# Side-chain changes in a minibinder against a Clostridium ImmA/IrrE family metallo-endopeptidase

Target sequence: MNKIINKKVAQLKKKYHTKNPFELCEYLGIKILYENLGKNINGFYQAAPRNKIIHININLDESSRYFTCSHELGHALFHSKLNILFLEKNTFVIKNKLENEADYFSANLAIDDDELKGDNFENMTIEQIAAQLHVPIELLKLRLKHISKLVTNH

Starting binder: MSEEELENLVTLIRVQYKIIEELDVGPDEFLFYMEVVAVLAKQYKKHVKEPSKEFEEVIDKLRKLAKKHKDDGLYTEAVKILEKALQ

In silico complex, binder last:
Amino acid sequence: MNKIINKKVAQLKKKYHTKNPFELCEYLGIKILYENLGKNINGFYQAAPRNKIIHININLDESSRYFTCSHELGHALFHSKLNILFLEKNTFVIKNKLENEADYFSANLAIDDDELKGDNFENMTIEQIAAQLHVPIELLKLRLKHISKLVTNH
Amino acid sequence: MSEEELENLVTLIRVQYKIIEELDVGPDEFLFYMEVVAVLAKQYKKHVKEPSKEFEEVIDKLRKLAKKHKDDGLYTEAVKILEKALQ
């Protein structure tokens, strides 16, 4: 699955010349609606017969809206047929695999390998790197965890 | 199920109502959103003996929207699905 996600991220960036998930949604015909979703729902993706919609909680700050949009775009691209299964399974315990795949998409869309290489980040903490890249620290941790697994195996 | 999770179910039902109202959806999409409402409402009713005022209000709003089109078979089916879920 990760190789499929990496290929799709590269295709999107090459075709549309952007990594901005809001711009990608516009090109892909996915509507973004802002709504008060309370305190506990950041957003969700919903596909109807003629409407593909990402809902974003209007109460989120700009960084969280960015992450939520890219996370839900991951669901739109890789989990669209399972939207009904989430509702039918009747659980708010989202399958970790599906959420991990959406998070992996978000991290790889937001942060290129080239942005993490070189001397630019020498002697910086993870917090400082996330601030410089303008990404949520949890996305950066996810991105580095995936890189670390590939590198530490010799 | 926690009070938070129950509140989320009602919030998700309200979002379906808002989509139907704002996008002026046709009968096949109305049925789709009502099927989503039915799944969510069935879950809510499993864990709540006394539905909240907010739940009852949004369900009534959905009934009123469907009633405007009472002679259309898809809207009639959507109401049946909703009422079955509420039993």
């Amino acid at each position: 699955m990760n190789k499929i996600i990496n290929k799709k991220v590269a295709q999107l960036k090459k075709k549309y010349h952007t990594k901005n998930p809001f711009e990608l949604c516009e090109y892909l015909g996915i509507k973004i609606l802002y709504e008060n979703l309370g305190k506990n729902i950041n957003g969700f993706y919903q596909a109807a017969p003629r409407n593909k919609i990402i809902h974003i909680n209007i109460n989120l700050d700009e960084s969280s809206r960015y992450f939520t949009c890219s996370h839900e775009l991951g669901h739109a691209l890789f989990h669209s047929k399972l939207n009904i299964l989430f509702l039918e399974k009747n659980t708010f315990v989202i399958k970790n695999k599906l959420e991990n795949e959406a998070d992996y998409f978000s991290a790889n869309l937001a942060i290129d390998d080239d942005e993490l290489k070189g001397d630019n980040f020498e002697n910086m903490t993870i917090e400082q790197i996330a601030a410089q890249l303008h990404v949520p620290i949890e996305l950066l941790k996810l991105r580095l965890k995936h890189i670390s697994k590939l590198v530490t195996n010799h | 199920m926690s009070e938070e999770e129950l509140e989320n179910l009602v919030t998700l039902i309200r979002v379906q109502y808002k989509i139907i109202e704002e996008l002026d959806v046709g009968p096949d999409e109305f049925l789709f959103y009502m099927e989503v409402v039915a799944v969510l409402a069935k879950q809510y009713k499993k864990h709540v003996k006394e539905p909240s005022k907010e739940f009852e209000e949004v369900i009534d709003k959905l009934r009123k929207l469907a009633k405007k089109h009472k002679d259309d078979g898809l809207y009639t089916e959507a109401v049946k699905i909703l009422e079955k879920a509420l039993q």

The site on the endopeptidase is a set of strands and neighbouring loops. Binder helix 1 runs past the target's L37, N40 and I41 and over strand residues E35, F44, Q46, I53 and H55. Helix 2 meets the target's A47 to N51 stretch. All structures and binding effects here are computed, not measured.

## 1. E4->Q/F32->K

Binding-wise, the E4->Q/F32->K variant is predicted to be about unchanged. Binder Q4 still rests against target N40 but loses the glutamate's hydrogen bond. Binder F32 lies across the target's A47, A48 and P49, whereas lysine reaches only P49. Binder L12 picks up target F86, which may offset those losses. The starting design stays.

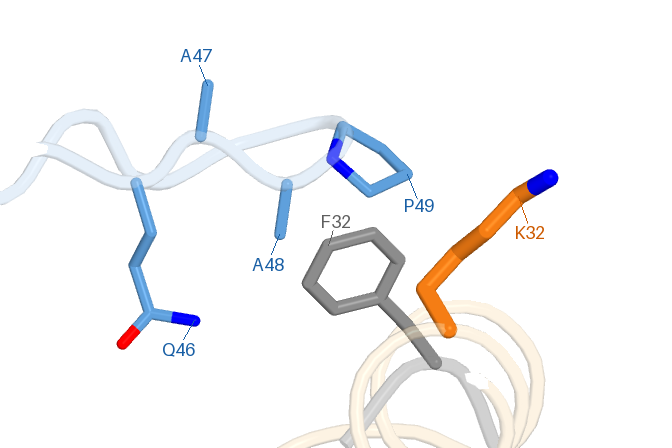
F32->K by target Q46, A47, A48 and P49, with the old side chain gray, the new one orange and target residues blue. These views use one predicted model apiece and draw its polar contacts as dashes; the discussion ignores those that don't recur across predictions.

## 2. I19->D

In the model, I19->D makes the binder bind better. The isoleucine in helix 1 packs against target I53 and H55. Aspartate gives up I53 but keeps H55 and hydrogen-bonds to it, so the histidine probably suits a polar partner. Binder F32 also gains target Q46. D19 is carried forward.

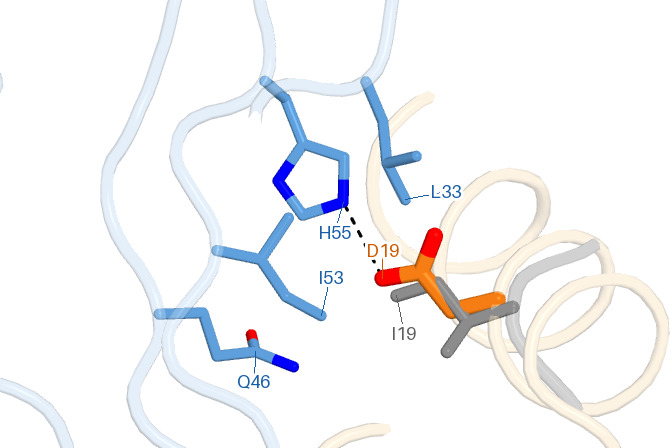
I19->D with target L33, Q46, I53 and H55.

## 3. E29->M

For the E29->M variant, predicted affinity declines sharply. In helix 2, E29 packs against target P49 and R50 and hydrogen-bonds to N51 and the backbone of R50 and N51. Methionine only leans on A48 and P49. The binder shifts, and its V15, L23 and Y33 lose contacts too, suggesting that the glutamate's bonds help hold it in position.

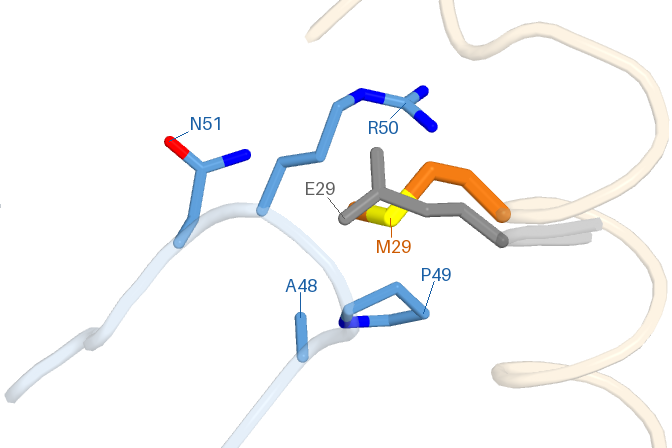
E29->M beside target A48, P49, R50 and N51.

## 4. L40->K

With L40->K, computed binding deteriorates badly versus the best design so far. This helix 2 leucine only grazes target L87, yet the lysine variant has no reliable docked pose. So little contact doesn't explain the loss; a charge here might disturb the binder's own helix packing.

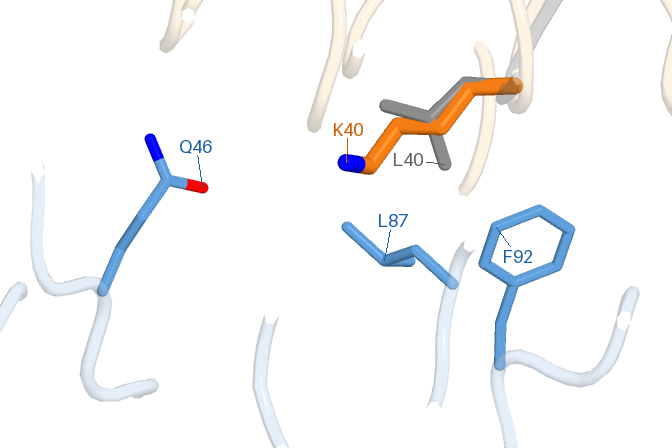
L40->K laid onto the earlier design's pose, near target Q46, L87 and F92.

## 5. F32->L/L40->F

With F32->L/L40->F included, the binder is expected to fall far behind the best design so far. Binder F32 covers target Q46 through P49, while leucine keeps only A48 and P49. Binder F40 makes fuller contact with target L87, and Y33 trades target A48 for Q46. Either reduced coverage at 32 or extra bulk at 40 could be responsible.

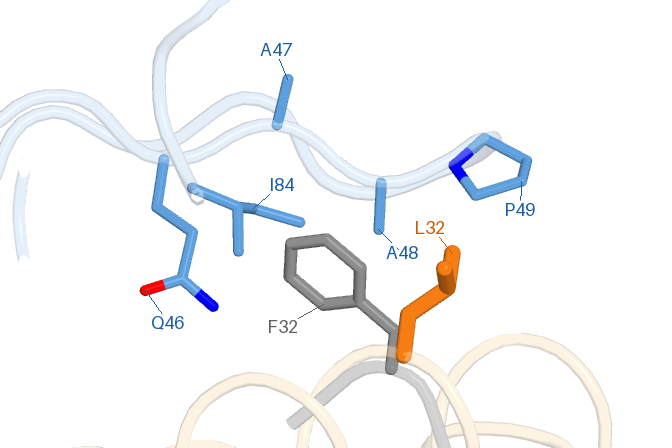
F32->L with target Q46, A47, A48, P49 and I84.

## 6. N8->H/L23->I

The N8->H/L23->I variant probably binds about as strongly, going by the prediction. Binder H8 sits on target I41 just as asparagine does. Further along helix 1, I23 swaps target N51 for K31, L33 and I53, a reasonable setting for a branched hydrocarbon. Meanwhile, binder E4 and L12 lose packing on target N40 and I41, so gains and losses may cancel. Neither change is kept.

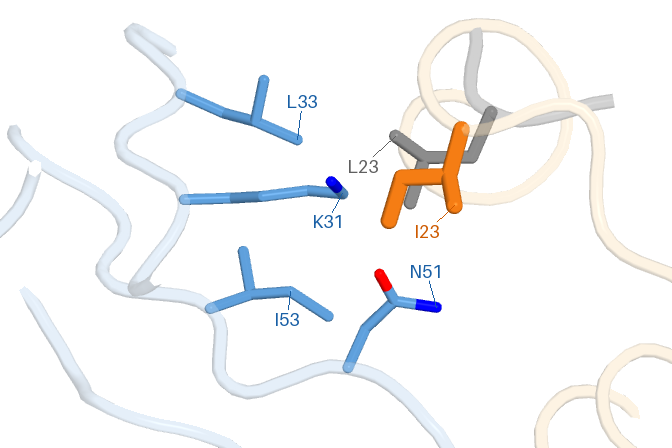
L23->I among target K31, L33, N51 and I53.

## 7. Q16->N/L23->I

Binding-wise, the Q16->N/L23->I variant is predicted to be severely impaired. Beforehand, binder Q16 hydrogen-bonds to target Q46 and L23 touches target N51; afterwards, there is no trustworthy pose to inspect. I23 is tolerated in trial 6, so the shorter amide or the combination could be at fault.

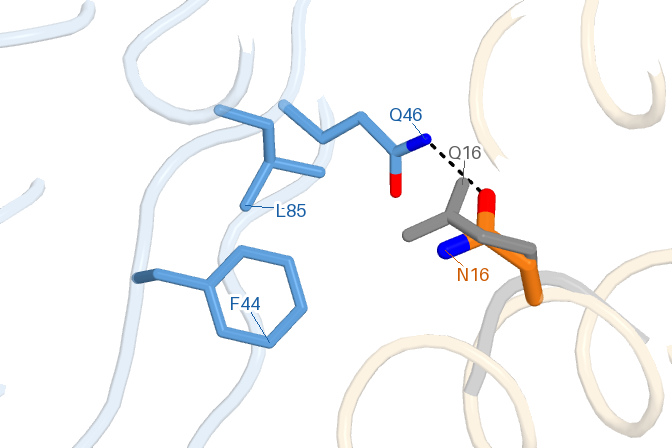
Q16->N near target F44, Q46 and L85.

## 8. D19->E/Y33->I

The prediction has D19->E/Y33->I making the binder bind much worse. The longer acid at 19 keeps its bond to target H55, adds one to Q46 and reaches I53. On helix 2, however, isoleucine loses the tyrosine's hold on target A48, and binder F32 leaves target Q46. Losing the ring is a plausible cause, though neither change is tested alone.

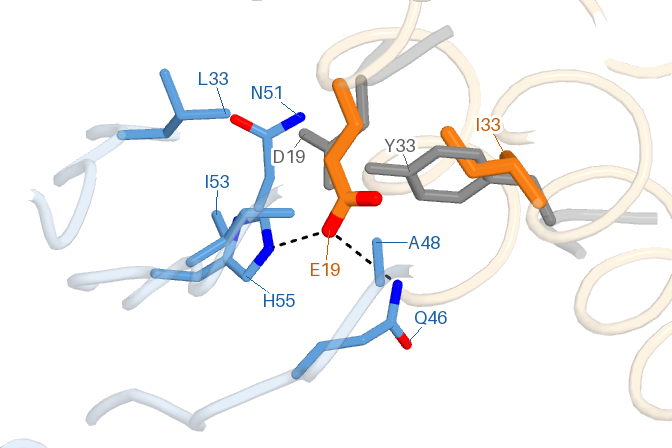
D19->E/Y33->I with target L33, Q46, A48, N51, I53 and H55.

## 9. V39->I

For the V39->I variant, modelled affinity holds roughly steady. The valine in helix 2 touches target L87, while the slightly larger isoleucine finds no consistent partner. That contact apparently contributes little, and V39 stays.

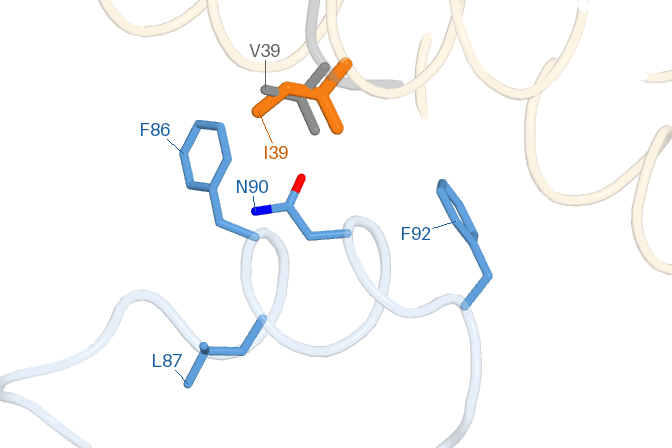
V39->I near target F86, L87, N90 and F92.

## 10. F32->M

F32->M alone leaves predicted binding far below that of the best design so far. Of the target's Q46 to P49 stretch, methionine retains only A48, and binder L23, E29 and Y33 also lose contacts. A flat ring may fit this surface better than a flexible chain. Still, lysine is tolerated alongside E4->Q in trial 1, so aromaticity can't be the whole story.

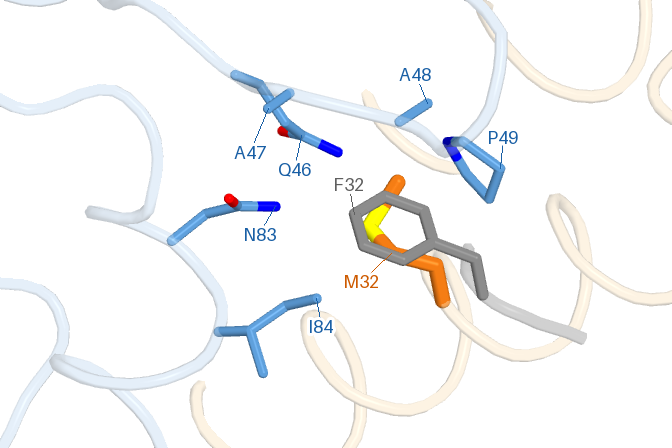
F32->M with target Q46, A47, A48, P49, N83 and I84.

## 11. E29->R

As long as E29->R is included, the binder is expected to underperform by a wide margin. The glutamate's bonds to the target's R50 and N51 loop give way to a model with no dependable pose. Arginine would put a positive charge near R50 and cannot accept hydrogen bonds as a carboxylate does. Together with trial 3, this points to a preference for an acid.

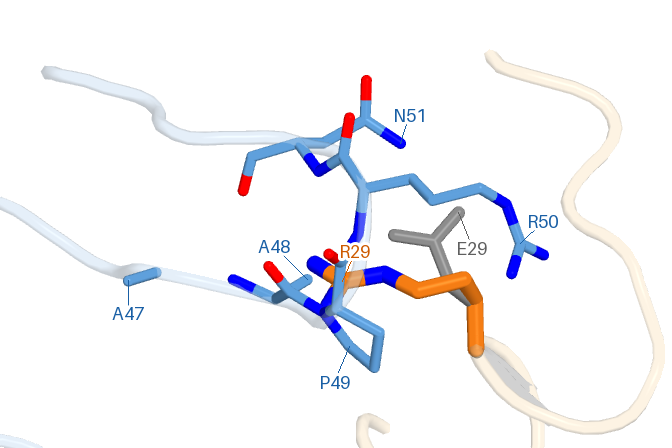
E29->R laid onto the earlier design's pose, by target A47, A48, P49, R50 and N51.

## 12. Q16->N/E22->K

The Q16->N/E22->K variant is predicted to bind more strongly. Binder N16 preserves the hydrogen bond to target Q46. Binder E22 only brushes target L33, but lysine forms a salt bridge with target E35 and a hydrogen bond to the backbone of Y34. Binder F32 also loses target A47 and gains N83 and L85.

Reversing the charge near an acidic residue is an appealing explanation, although it isn't isolated. Evidently N16 can work here despite trial 7. Both changes join D19 in the best design so far.

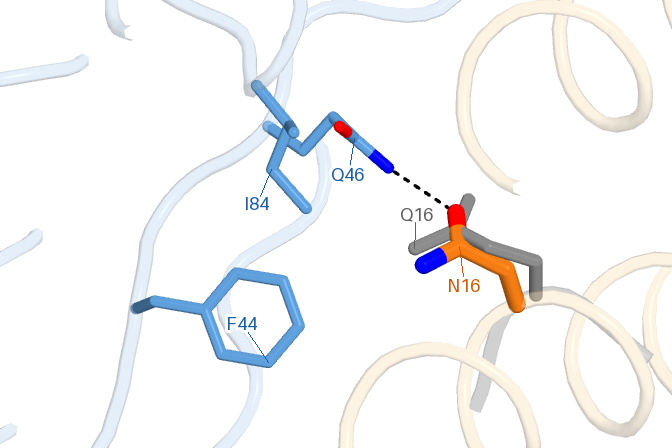
Q16->N beside target F44, Q46 and I84.

## 13. V15->N

Binding-wise, the V15->N variant is heavily impaired in the model. Binder V15, in the middle of helix 1, nestles against target E35, F44 and H55. With asparagine, no convincing pose emerges. Burying a polar amide against the phenylalanine probably costs water contacts that the site cannot replace.

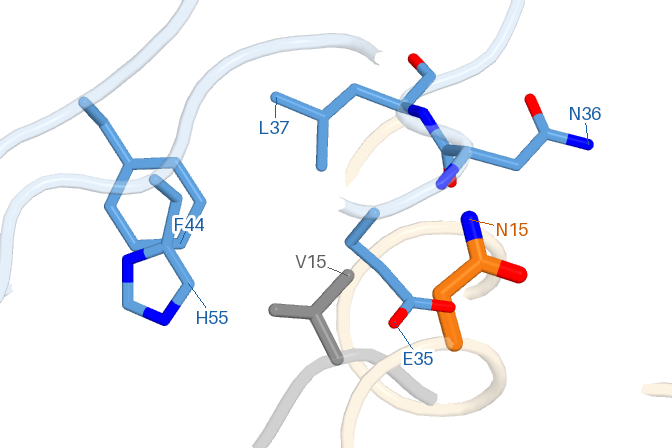
V15->N laid onto the earlier design's pose, with target E35, N36, L37, F44 and H55.

## 14. N16->L

N16->L is computed to make the binder bind much worse. Leucine touches target Q46 but cannot hydrogen-bond to it as asparagine and glutamine do. Binder R14 also loses its salt bridge to target E35, although K18 gains one, and K22 lets go of the target's Y34 backbone. The amide may help keep helix 1 aligned.

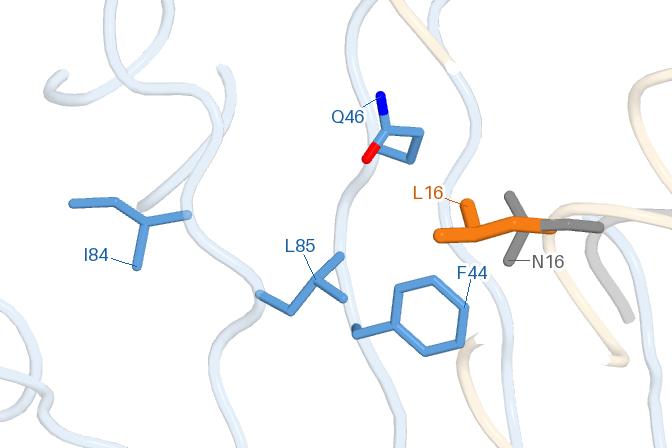
N16->L with target F44, Q46, I84 and L85.

## 15. N8->L/T11->D

For the N8->L/T11->D variant, expected affinity drops steeply. Early in helix 1, N8 rests on target I41 and T11 on target L37, and the variant cannot be placed with confidence. A carboxylate against leucine looks unfavourable, and position 8 accepts histidine in trial 6. That makes D11 a suspect, without clearing L8.

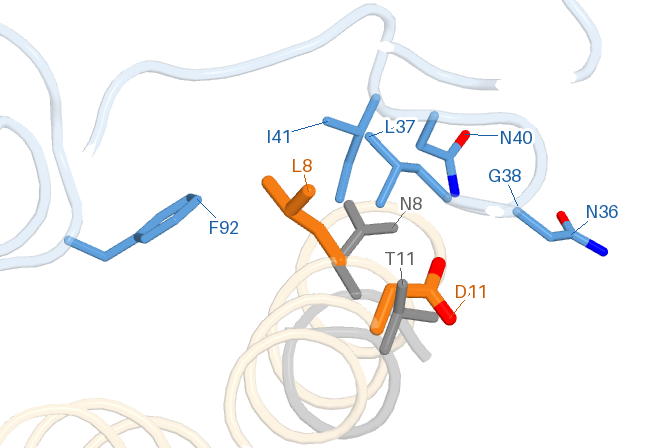
N8->L/T11->D near target N36, L37, G38, N40, I41 and F92.

## 16. K18->N/F32->K

With K18->N/F32->K, modelled binding deteriorates greatly versus the best design so far. Binder N18 hydrogen-bonds to target E35, where lysine packs, but removes a positive charge. Binder R14 loses its bridge to that glutamate, and D19 now sits close to it, acid against acid. Binder K32 keeps target A48 and P49 but drops Q46, N83 and L85. Given the neutral result with K32 in trial 1, either position 18 or the ring's newer contacts may matter.

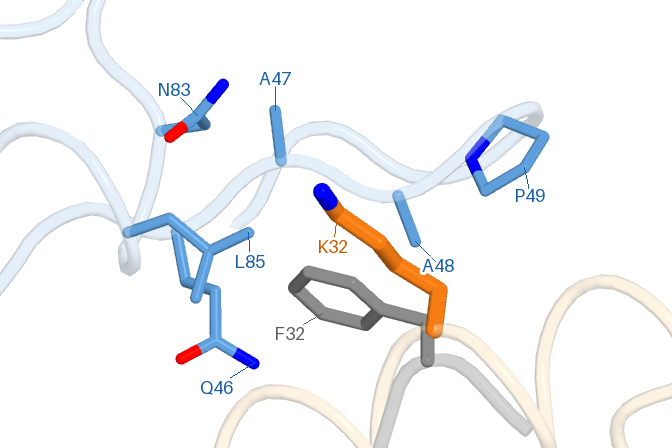
F32->K with target Q46, A47, A48, P49, N83 and L85.

## 17. D19->I

With D19->I in place, the binder is predicted to trail the best design so far by a long way. Restoring isoleucine keeps the packing on target H55 but removes the hydrogen bond, and binder K22 loses its bond to the target's Y34 backbone. This mirrors trial 2 and supports aspartate at this position.

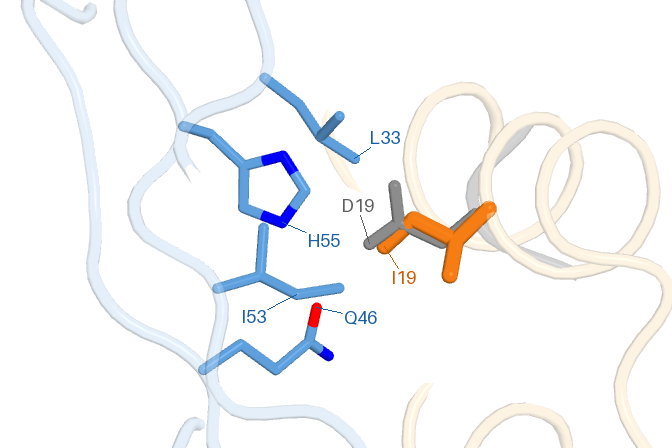
D19->I with target L33, Q46, I53 and H55.

## The resulting design

The best design overall comes from trial 12 and carries Q16->N/I19->D/E22->K. It is predicted to bind far better than the start, with a confidently modelled interface.

Final binder: MSEEELENLVTLIRVNYKDIEKLDVGPDEFLFYMEVVAVLAKQYKKHVKEPSKEFEEVIDKLRKLAKKHKDDGLYTEAVKILEKALQ

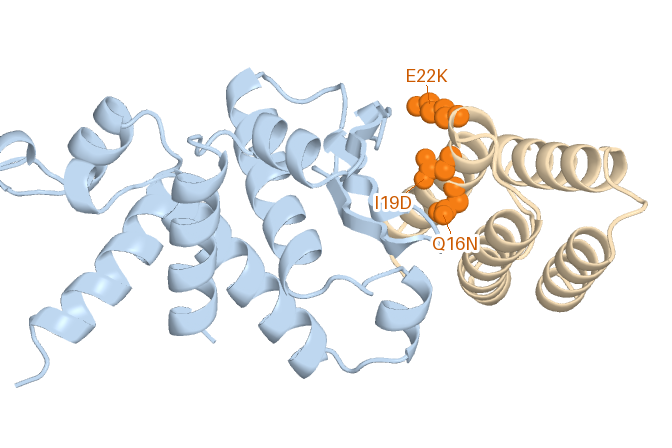
The whole final complex, with the target pale blue, the binder pale orange and side chains that differ from the start as orange spheres.

## What this target wants

On helix 1, the predictions favor a small hydrophobic residue at 15 against target F44, with polar partners nearby: an amide at 16 for target Q46 and aspartate at 19 for target H55. Binder R14, K18 and K22 give target E35 a positive neighbourhood, though none is tested alone.

On helix 2, they favor glutamate at 29 for the target's R50 and N51 loop, and phenylalanine at 32 spanning target Q46, A48, P49, N83 and L85. Keeping binder Y33 on target A48 and T11 on target L37 looks prudent, on evidence from paired changes. Binder positions 4, 8, 23 and 39 show some latitude, depending on the accompanying change.

The models argue against asparagine at 15, hydrocarbons at 16 or 19, methionine or arginine at 29, and methionine at 32. They also disfavor lysine at 40, even though the leucine it replaces makes little contact with the target.